Side-chain preferences of a nanobody designed against an acyltransferase

The target is UDP-3-O-(3-hydroxymyristoyl)glucosamine N-acyltransferase from Planctomycetota, possibly a single domain of it.

Target sequence: MSERGPINPLALSLADAAQLLSKAGGRLIRGEQIEVDVAIGAPTNPDGTINMVTYAAWLSKERGRGD

Starting nanobody, numbered sequentially along the chain: QVQLVESGGGLVQAGGSLRLSCAVSGRTDSISMTGWFRQAPGKEREFVAGILEWSDIPYVADSAKGRFTISRDNAKNSVYLQMDSLKPEDTALYYCAALRVLKGGYIRGPEGYQYWGQGTQVTVSS

Predicted starting complex, target first:
Amino acid sequence: MSERGPINPLALSLADAAQLLSKAGGRLIRGEQIEVDVAIGAPTNPDGTINMVTYAAWLSKERGRGD
Amino acid sequence: QVQLVESGGGLVQAGGSLRLSCAVSGRTDSISMTGWFRQAPGKEREFVAGILEWSDIPYVADSAKGRFTISRDNAKNSVYLQMDSLKPEDTALYYCAALRVLKGGYIRGPEGYQYWGQGTQVTVSS
Repeated sequence: MSERGPINPLALSLADAAQLLSKAGGRLIRGEQIEVDVAIGAPTNPDGTINMVTYAAWLSKERGRGD
Repeated sequence: QVQLVESGGGLVQAGGSLRLSCAVSGRTDSISMTGWFRQAPGKEREFVAGILEWSDIPYVADSAKGRFTISRDNAKNSVYLQMDSLKPEDTALYYCAALRVLKGGYIRGPEGYQYWGQGTQVTVSS
């Protein structure tokens, strides 16, 4: 059995997505903060899970718009 | 507990600029989004702009887009609203608000925000 069991990076829970982003960024990120991103337009799967590829693209596009 | 203190309001002529500041103190690590609302006499409190704490993505209401800019200073735990090309219809009491957890509301509604400042008055004369 894998350490993670049913981890699917194309269909992550908000908590799992936050955990992956926290590890990548070296900063604690909470699922509640990702939920707020979704409220402003971050993409989700129909069941509310996060496709990490699509979400990362959205983050890059929104941050890359400049100030 | 989170405290929000607004400053920078005042009287300005139409076409002028003001910069509002919101100093955030207390349990700031619990905040997901900080935003600005405004309320003119006889009107409902309306969303103006907000900025997400973790991602730093700004979100500006259509009525203010192109004229107002929201930004953060992480070192000072402060959020700023730069207001340019001000119009008399921008006259209102401006509130800083903070959202911890998205419950029972949405980011554009005041009911979604858990912490509020006392407000700072902006008056734009013709």

All structures and outcomes described here are computed, and none has been measured.

The first candidate carries S32K+L52V, and its predicted hold on the target is looser than that of the starting design, its parent. In the parent, S32 of the binder's CDR1 hydrogen-bonds to target R30 and rests against Q33 and V36, while L52 of CDR2 contacts target V36, D37 and I40. The candidate has no reliable pose. A long, positive lysine may sit poorly beside R30, but the two mutations cannot be separated.

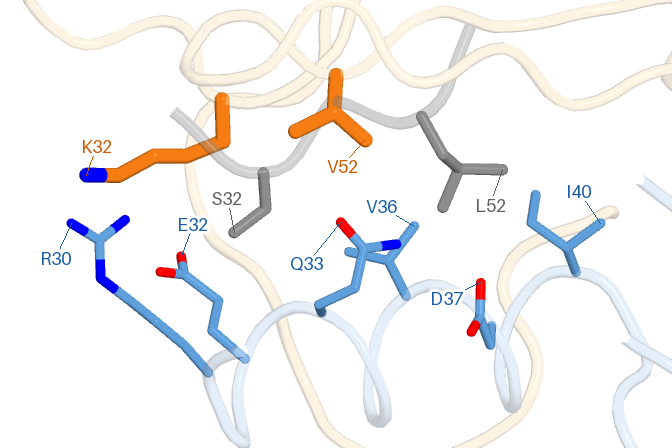
S32K+L52V beside target R30, Q33, V36, D37 and I40, with old side chains in gray, new ones in orange and target residues in blue. The close-ups each come from a single predicted structure, whose polar contacts are dashed; the discussion ignores those that don't recur across predictions.

With M33F, binding is expected to stay about level with the parent. Methionine at this CDR1 position lies against target V36, and phenylalanine reaches I40 as well. The nonpolar helical surface appears to accept a ring without rewarding it, and M33 stays.

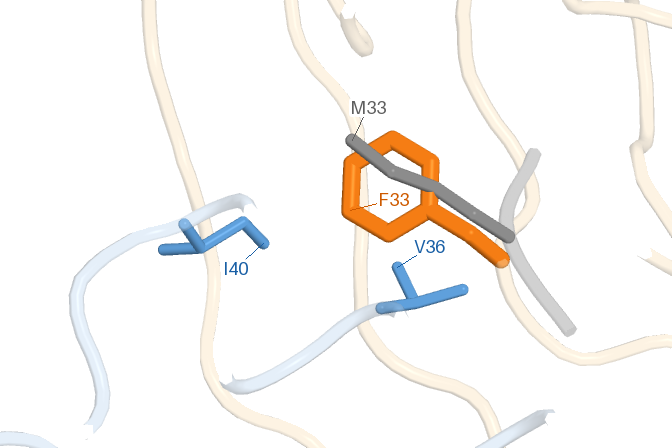
M33F with target V36 and I40.

D29N+I57V gives a better predicted binder and becomes the parent. In CDR1, D29 only grazes target R30, whereas N29 forms a backbone hydrogen bond with it. In CDR2, the smaller valine retains isoleucine's contacts with target I40, W58 and E62. Elsewhere, binder W54 gains a hydrogen bond to target Y55, and binder Y59 and T69 meet target I40 and D67, respectively. The binder may be settling more closely, though neither mutation can be credited alone.

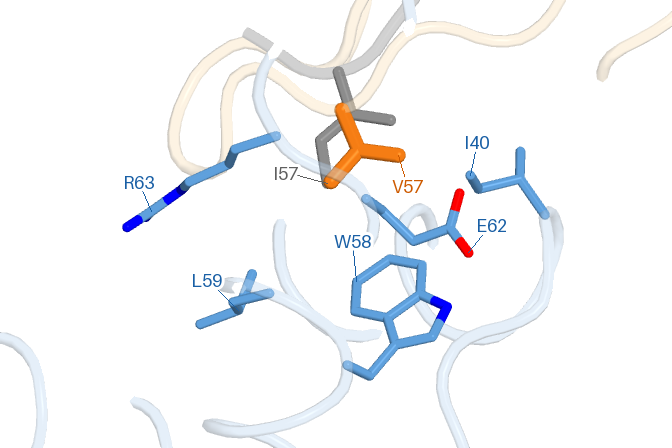
I57V with target I40, W58 and E62.

The M33V+S55L+R100G candidate is modelled to engage the target far less strongly than the parent, and it has no dependable pose. The parent's S55, in CDR2, hydrogen-bonds to target D37 and makes a backbone hydrogen bond with R63. Leucine has no hydroxyl to offer the aspartate, which makes it a plausible cause. However, the candidate also shortens M33, which covers target V36, and removes the CDR3 arginine that skirts target R30 and E32.

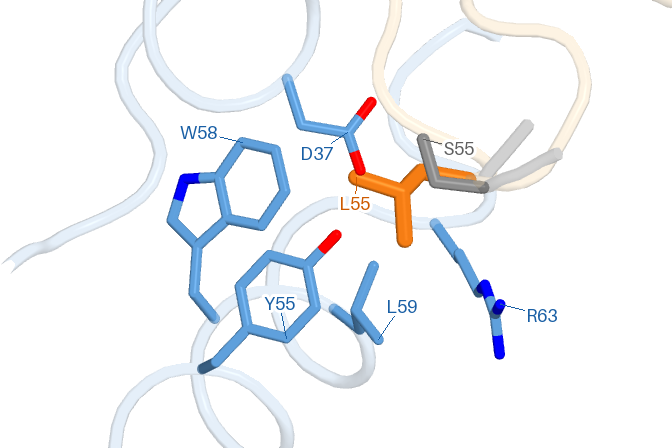
S55L laid onto the parent's pose, with target D37 and R63.

With M33I+L102S+I107M in place, predicted binding is weaker than for the parent. All three original side chains lie along one target helix: M33 on V36, and the CDR3 residues L102 and I107 on E35 and I40. No trustworthy pose emerges. Reshaping two hydrophobic side chains while making the third small and polar may spoil the fit to this helix.

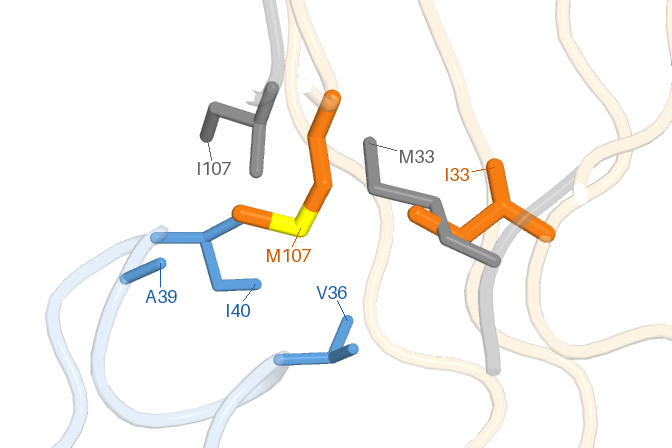
M33I and I107M with target V36, A39 and I40.

In the M33V+L102S+R108I candidate, the binder's computed hold on the target is weaker, again without a settled pose. R108 in CDR3 has no persistent target contact to lose. The other mutations shrink the side chains covering target V36 and E35, so this candidate shares with the previous one a branched residue at 33 and a serine at 102. Either could be responsible.

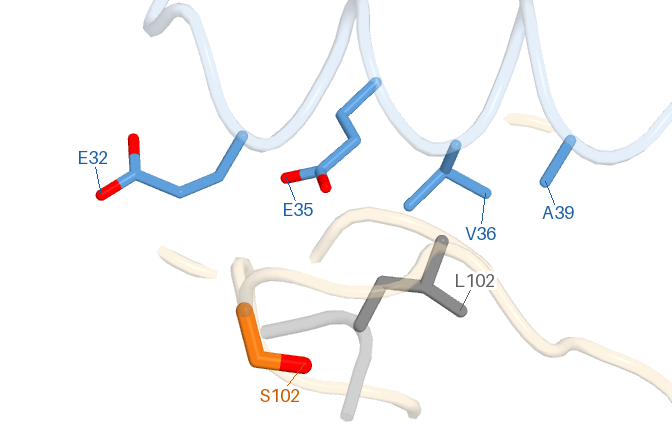
L102S laid onto the parent's pose, with target E32, E35, V36 and A39.

For M33L+S55K+I107M, the predicted hold is far looser, and the binder cannot be placed with confidence. M33 and I107 cover target V36 and I40 in the parent, and S55 bonds to D37. Lysine could in principle pair with that aspartate, but may be too long for the site. Both candidates that replace S55 fall steeply, which suggests a need for a small polar residue, although each carries other mutations.

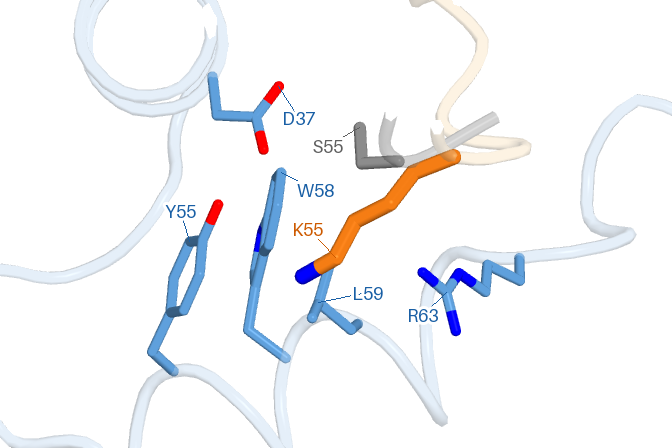
S55K laid onto the parent's pose, with target D37 and R63.

Once S32A is introduced, binding is expected to decrease sharply relative to the parent. Here the parent's S32 sits against target Q33 and V36, and the candidate yields no reliable pose. Since alanine differs only in lacking the hydroxyl, that group probably supports a polar interaction or the shape of CDR1. The parent's contacts alone do not account for so large a loss.

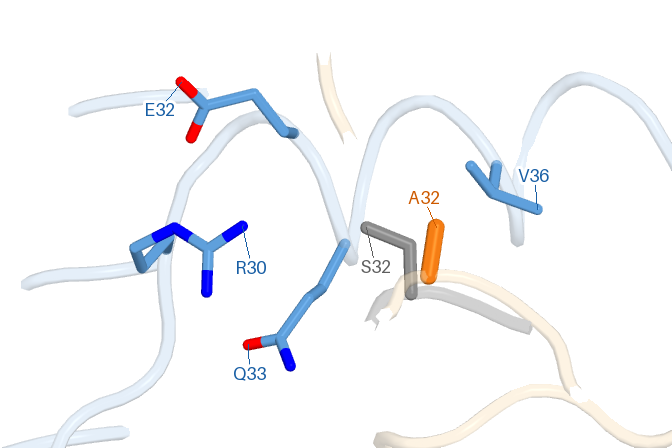
S32A laid onto the parent's pose, with target R30, Q33 and V36.

I31F+L99W gives a much worse predicted binder, with no credible pose. The parent's I31, in CDR1, forms a backbone hydrogen bond with target Q33, and L99, in CDR3, just reaches target V36. Two large aromatic rings may crowd the loops and displace them from the helix.

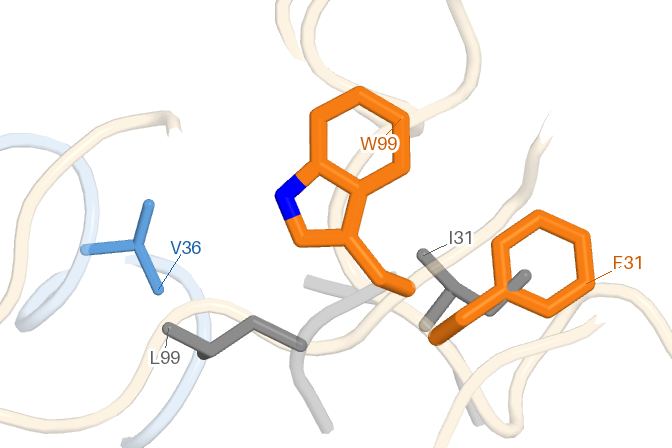
I31F+L99W with target V36.

The G105K candidate is modelled to engage the target about as strongly as the parent. Neither residue at this CDR3 position makes a lasting target contact, and the contact of binder T69 with target D67 lapses at no evident cost. The position seems to tolerate a long, charged side chain, but the parent is unchanged.

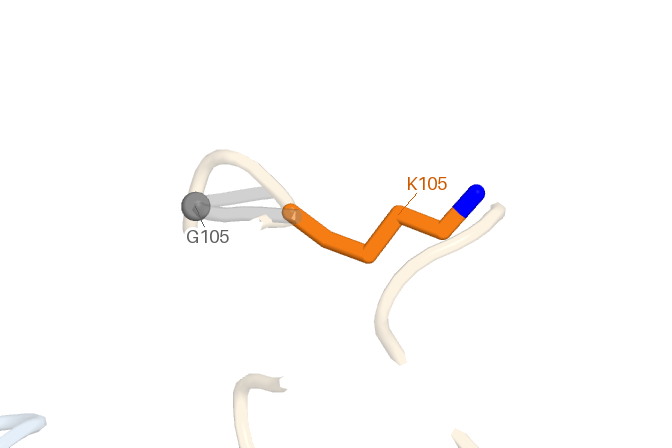
G105K, with no target residue near enough to draw.

With R100K+I107P in place, predicted binding is stronger, and this candidate becomes the parent. Lysine keeps the positive charge and, like arginine, only brushes target R30 and E32. Proline retains isoleucine's contact with target I40 and adds A39, while binder V57 loses target I40 and binder T69 loses target D67. The compact ring may suit this nonpolar patch and stiffen CDR3, though its effect is not isolated.

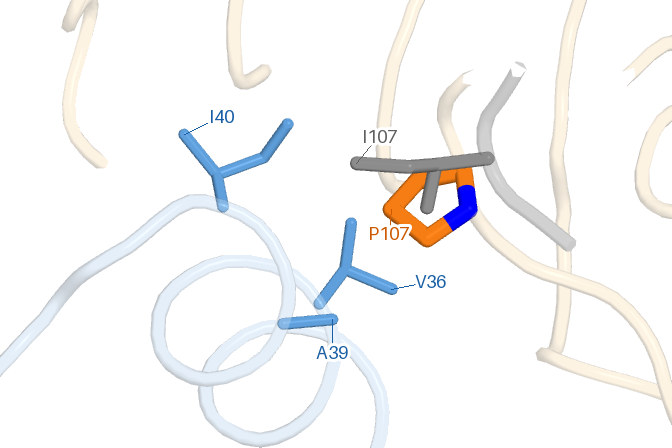
I107P with target V36, A39 and I40.

In the V101I+L102Y+P107Y candidate, the binder's computed hold is far weaker. In the parent these CDR3 residues follow the target helix, with V101 on E32, L102 on E35 and V36, and P107 on A39 and I40. All three grow, and no convincing pose remains. The loop may lack room for so much bulk, or may miss the constraint of proline.

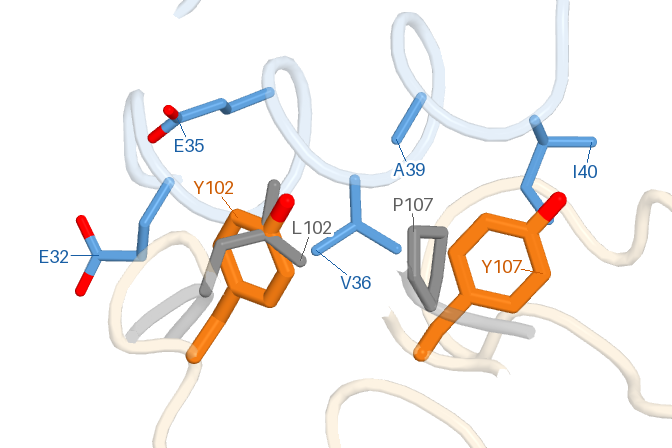
L102Y and P107Y with target E32, E35, V36, A39 and I40.

N29R+L52P+V57I loosens the predicted hold on the target. N29 lightly touches target R30 and Q33 in this parent, whereas R29 grazes only R30, bringing like charges close. P52 keeps leucine's contacts with target V36 and I40 but loses D37, and binder I31 loses its backbone hydrogen bond to target Q33. Although I57 adds target L59 and R63 to W58 and E62, that wider contact apparently does not offset the other changes.

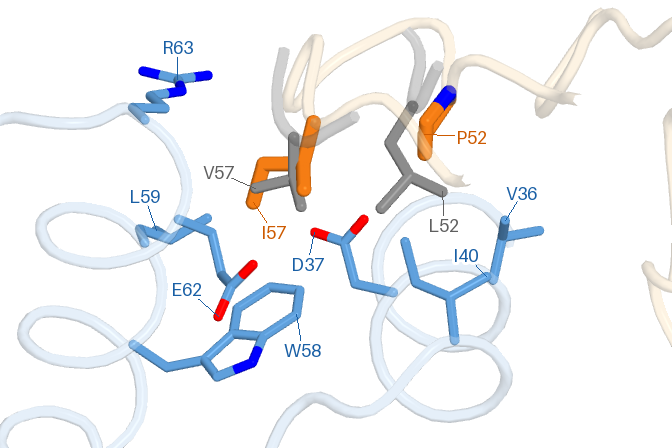
L52P and V57I with target V36, D37, I40, W58, L59, E62 and R63.

With I31V+L52G+G105K, binding is expected to increase, and all three mutations pass into the parent. V31 keeps the backbone hydrogen bond to target Q33 and adds one to R30. Glycine gives up leucine's contacts with target V36, D37 and I40, and K105 remains clear of the target. Binder V57 regains target I40, but binder S32 loses target V36, and binder W54 loses its hydrogen bonds to target D37 and Y55. These losses make the gain hard to explain. G105K alone was neutral on an earlier parent, so the smaller residues at 31 and 52 may be helping the loops settle.

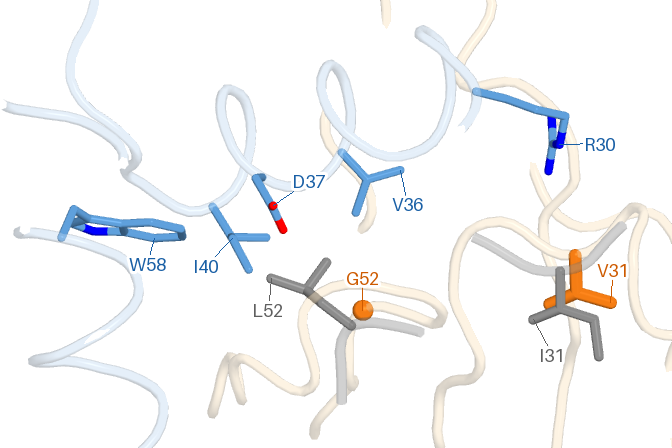
I31V and L52G with target R30, V36, D37 and I40.

Q114N gives a better predicted binder and is carried forward. Neither amide at this CDR3 position contacts the target consistently, and binder P107 loses its contact with target A39. The contacts do not explain the improvement, which may arise indirectly through the shape of the loop.

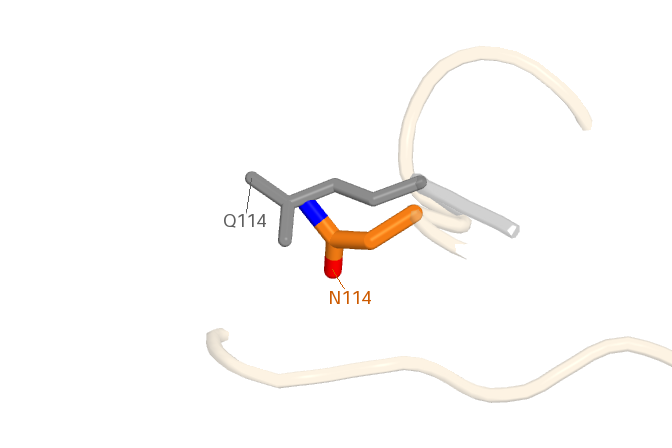
Q114N, with no target residue near enough to draw.

The L102E candidate is modelled to engage the target far less strongly than the parent. Leucine rests on target E35, whereas glutamate only skims E32 and E35, even though binder P107 recovers target A39. The likely cause is a negative charge placed beside two acidic residues, together with the loss of nonpolar packing against the stem of E35.

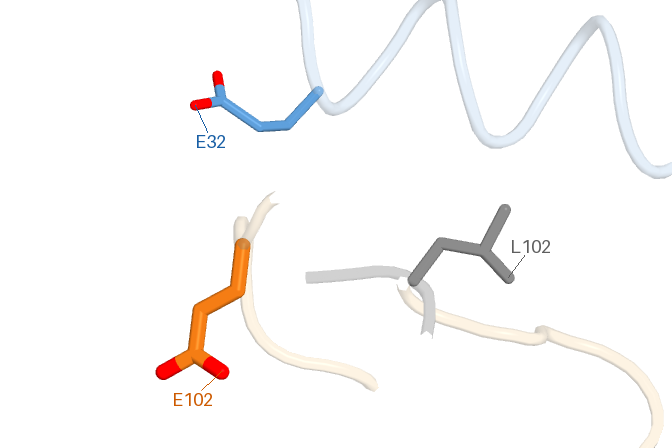
L102E with target E32, the parent binder laid onto the candidate's pose.

With N29V+S30T+K100Y in place, predicted binding is weaker, and the parent is retained. Binder positions 29 and 30 both keep their backbone hydrogen bonds to target R30, and tyrosine, like lysine, makes only glancing contact with R30 and E32. Binder P107 shifts from target I40 to A39. That shift, or the loss of a positive charge near E32, may matter, but the contacts offer no clear cause.

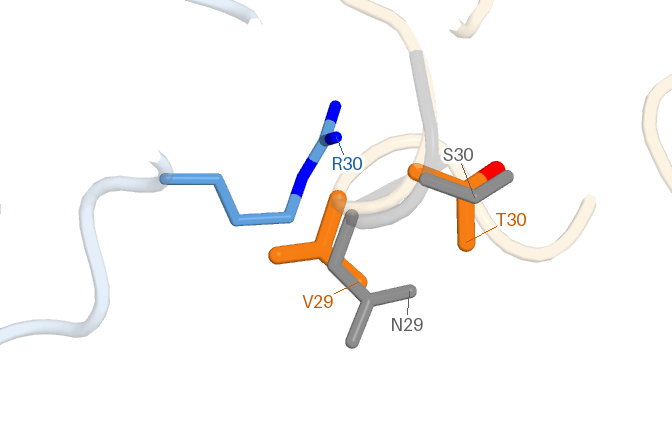
N29V and S30T with target R30.

The best design overall is therefore the Q114N candidate, which carries D29N+I31V+L52G+I57V+R100K+G105K+I107P+Q114N relative to the start. It is predicted to bind far better than the starting design, with moderate confidence in the modelled interface.

Final sequence: QVQLVESGGGLVQAGGSLRLSCAVSGRTNSVSMTGWFRQAPGKEREFVAGIGEWSDVPYVADSAKGRFTISRDNAKNSVYLQMDSLKPEDTALYYCAALKVLKGKYPRGPEGYNYWGQGTQVTVSS

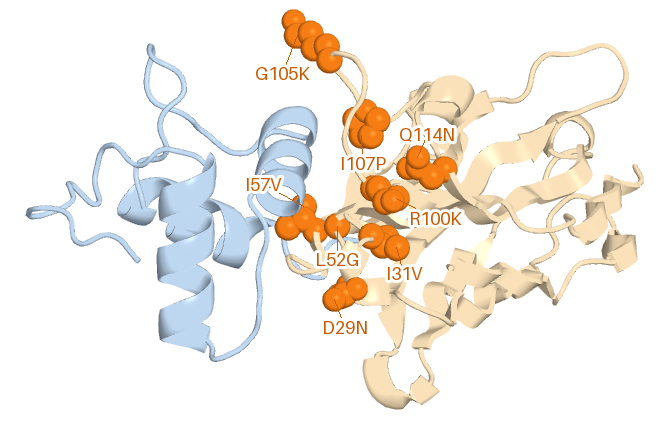
The final complex, with the target in pale blue, the binder in pale orange and side chains that differ from the start as orange spheres.

Against this target, the predictions favor a binder that follows the helix from E32 to I40 with mostly modest side chains. CDR1 holds target R30 and Q33 through backbone hydrogen bonds from N29, S30 and V31, and serine is clearly preferred to alanine at binder position 32. Target V36 and I40 take nonpolar cover from methionine, or equally phenylalanine, at binder position 33, with V57, Y59 and P107 also on I40. In CDR3, V101 and L102 lie on target E32 and E35, and the predictions favor leucine at 102 strongly over an acidic residue.

In CDR2, W54 supplies a broad aromatic contact with target L21, R27, I29, Q33, Y55 and L59, although it is never varied. The small, polar S55 bonds to target D37 and R63, V57 meets W58 and E62, and position 52 can do without a side chain. Binder P58 and the framework residues V60, T69 and I70 complete the interface along the target loop from R65 to D67. The predictions argue most directly against removing the hydroxyl of binder S32 or placing a negative charge at 102. On the less certain evidence of combined mutations, they also disfavor replacing S55, substituting valine, isoleucine or leucine for M33, and crowding the helix with aromatic rings at binder positions 31, 99, 102 and 107.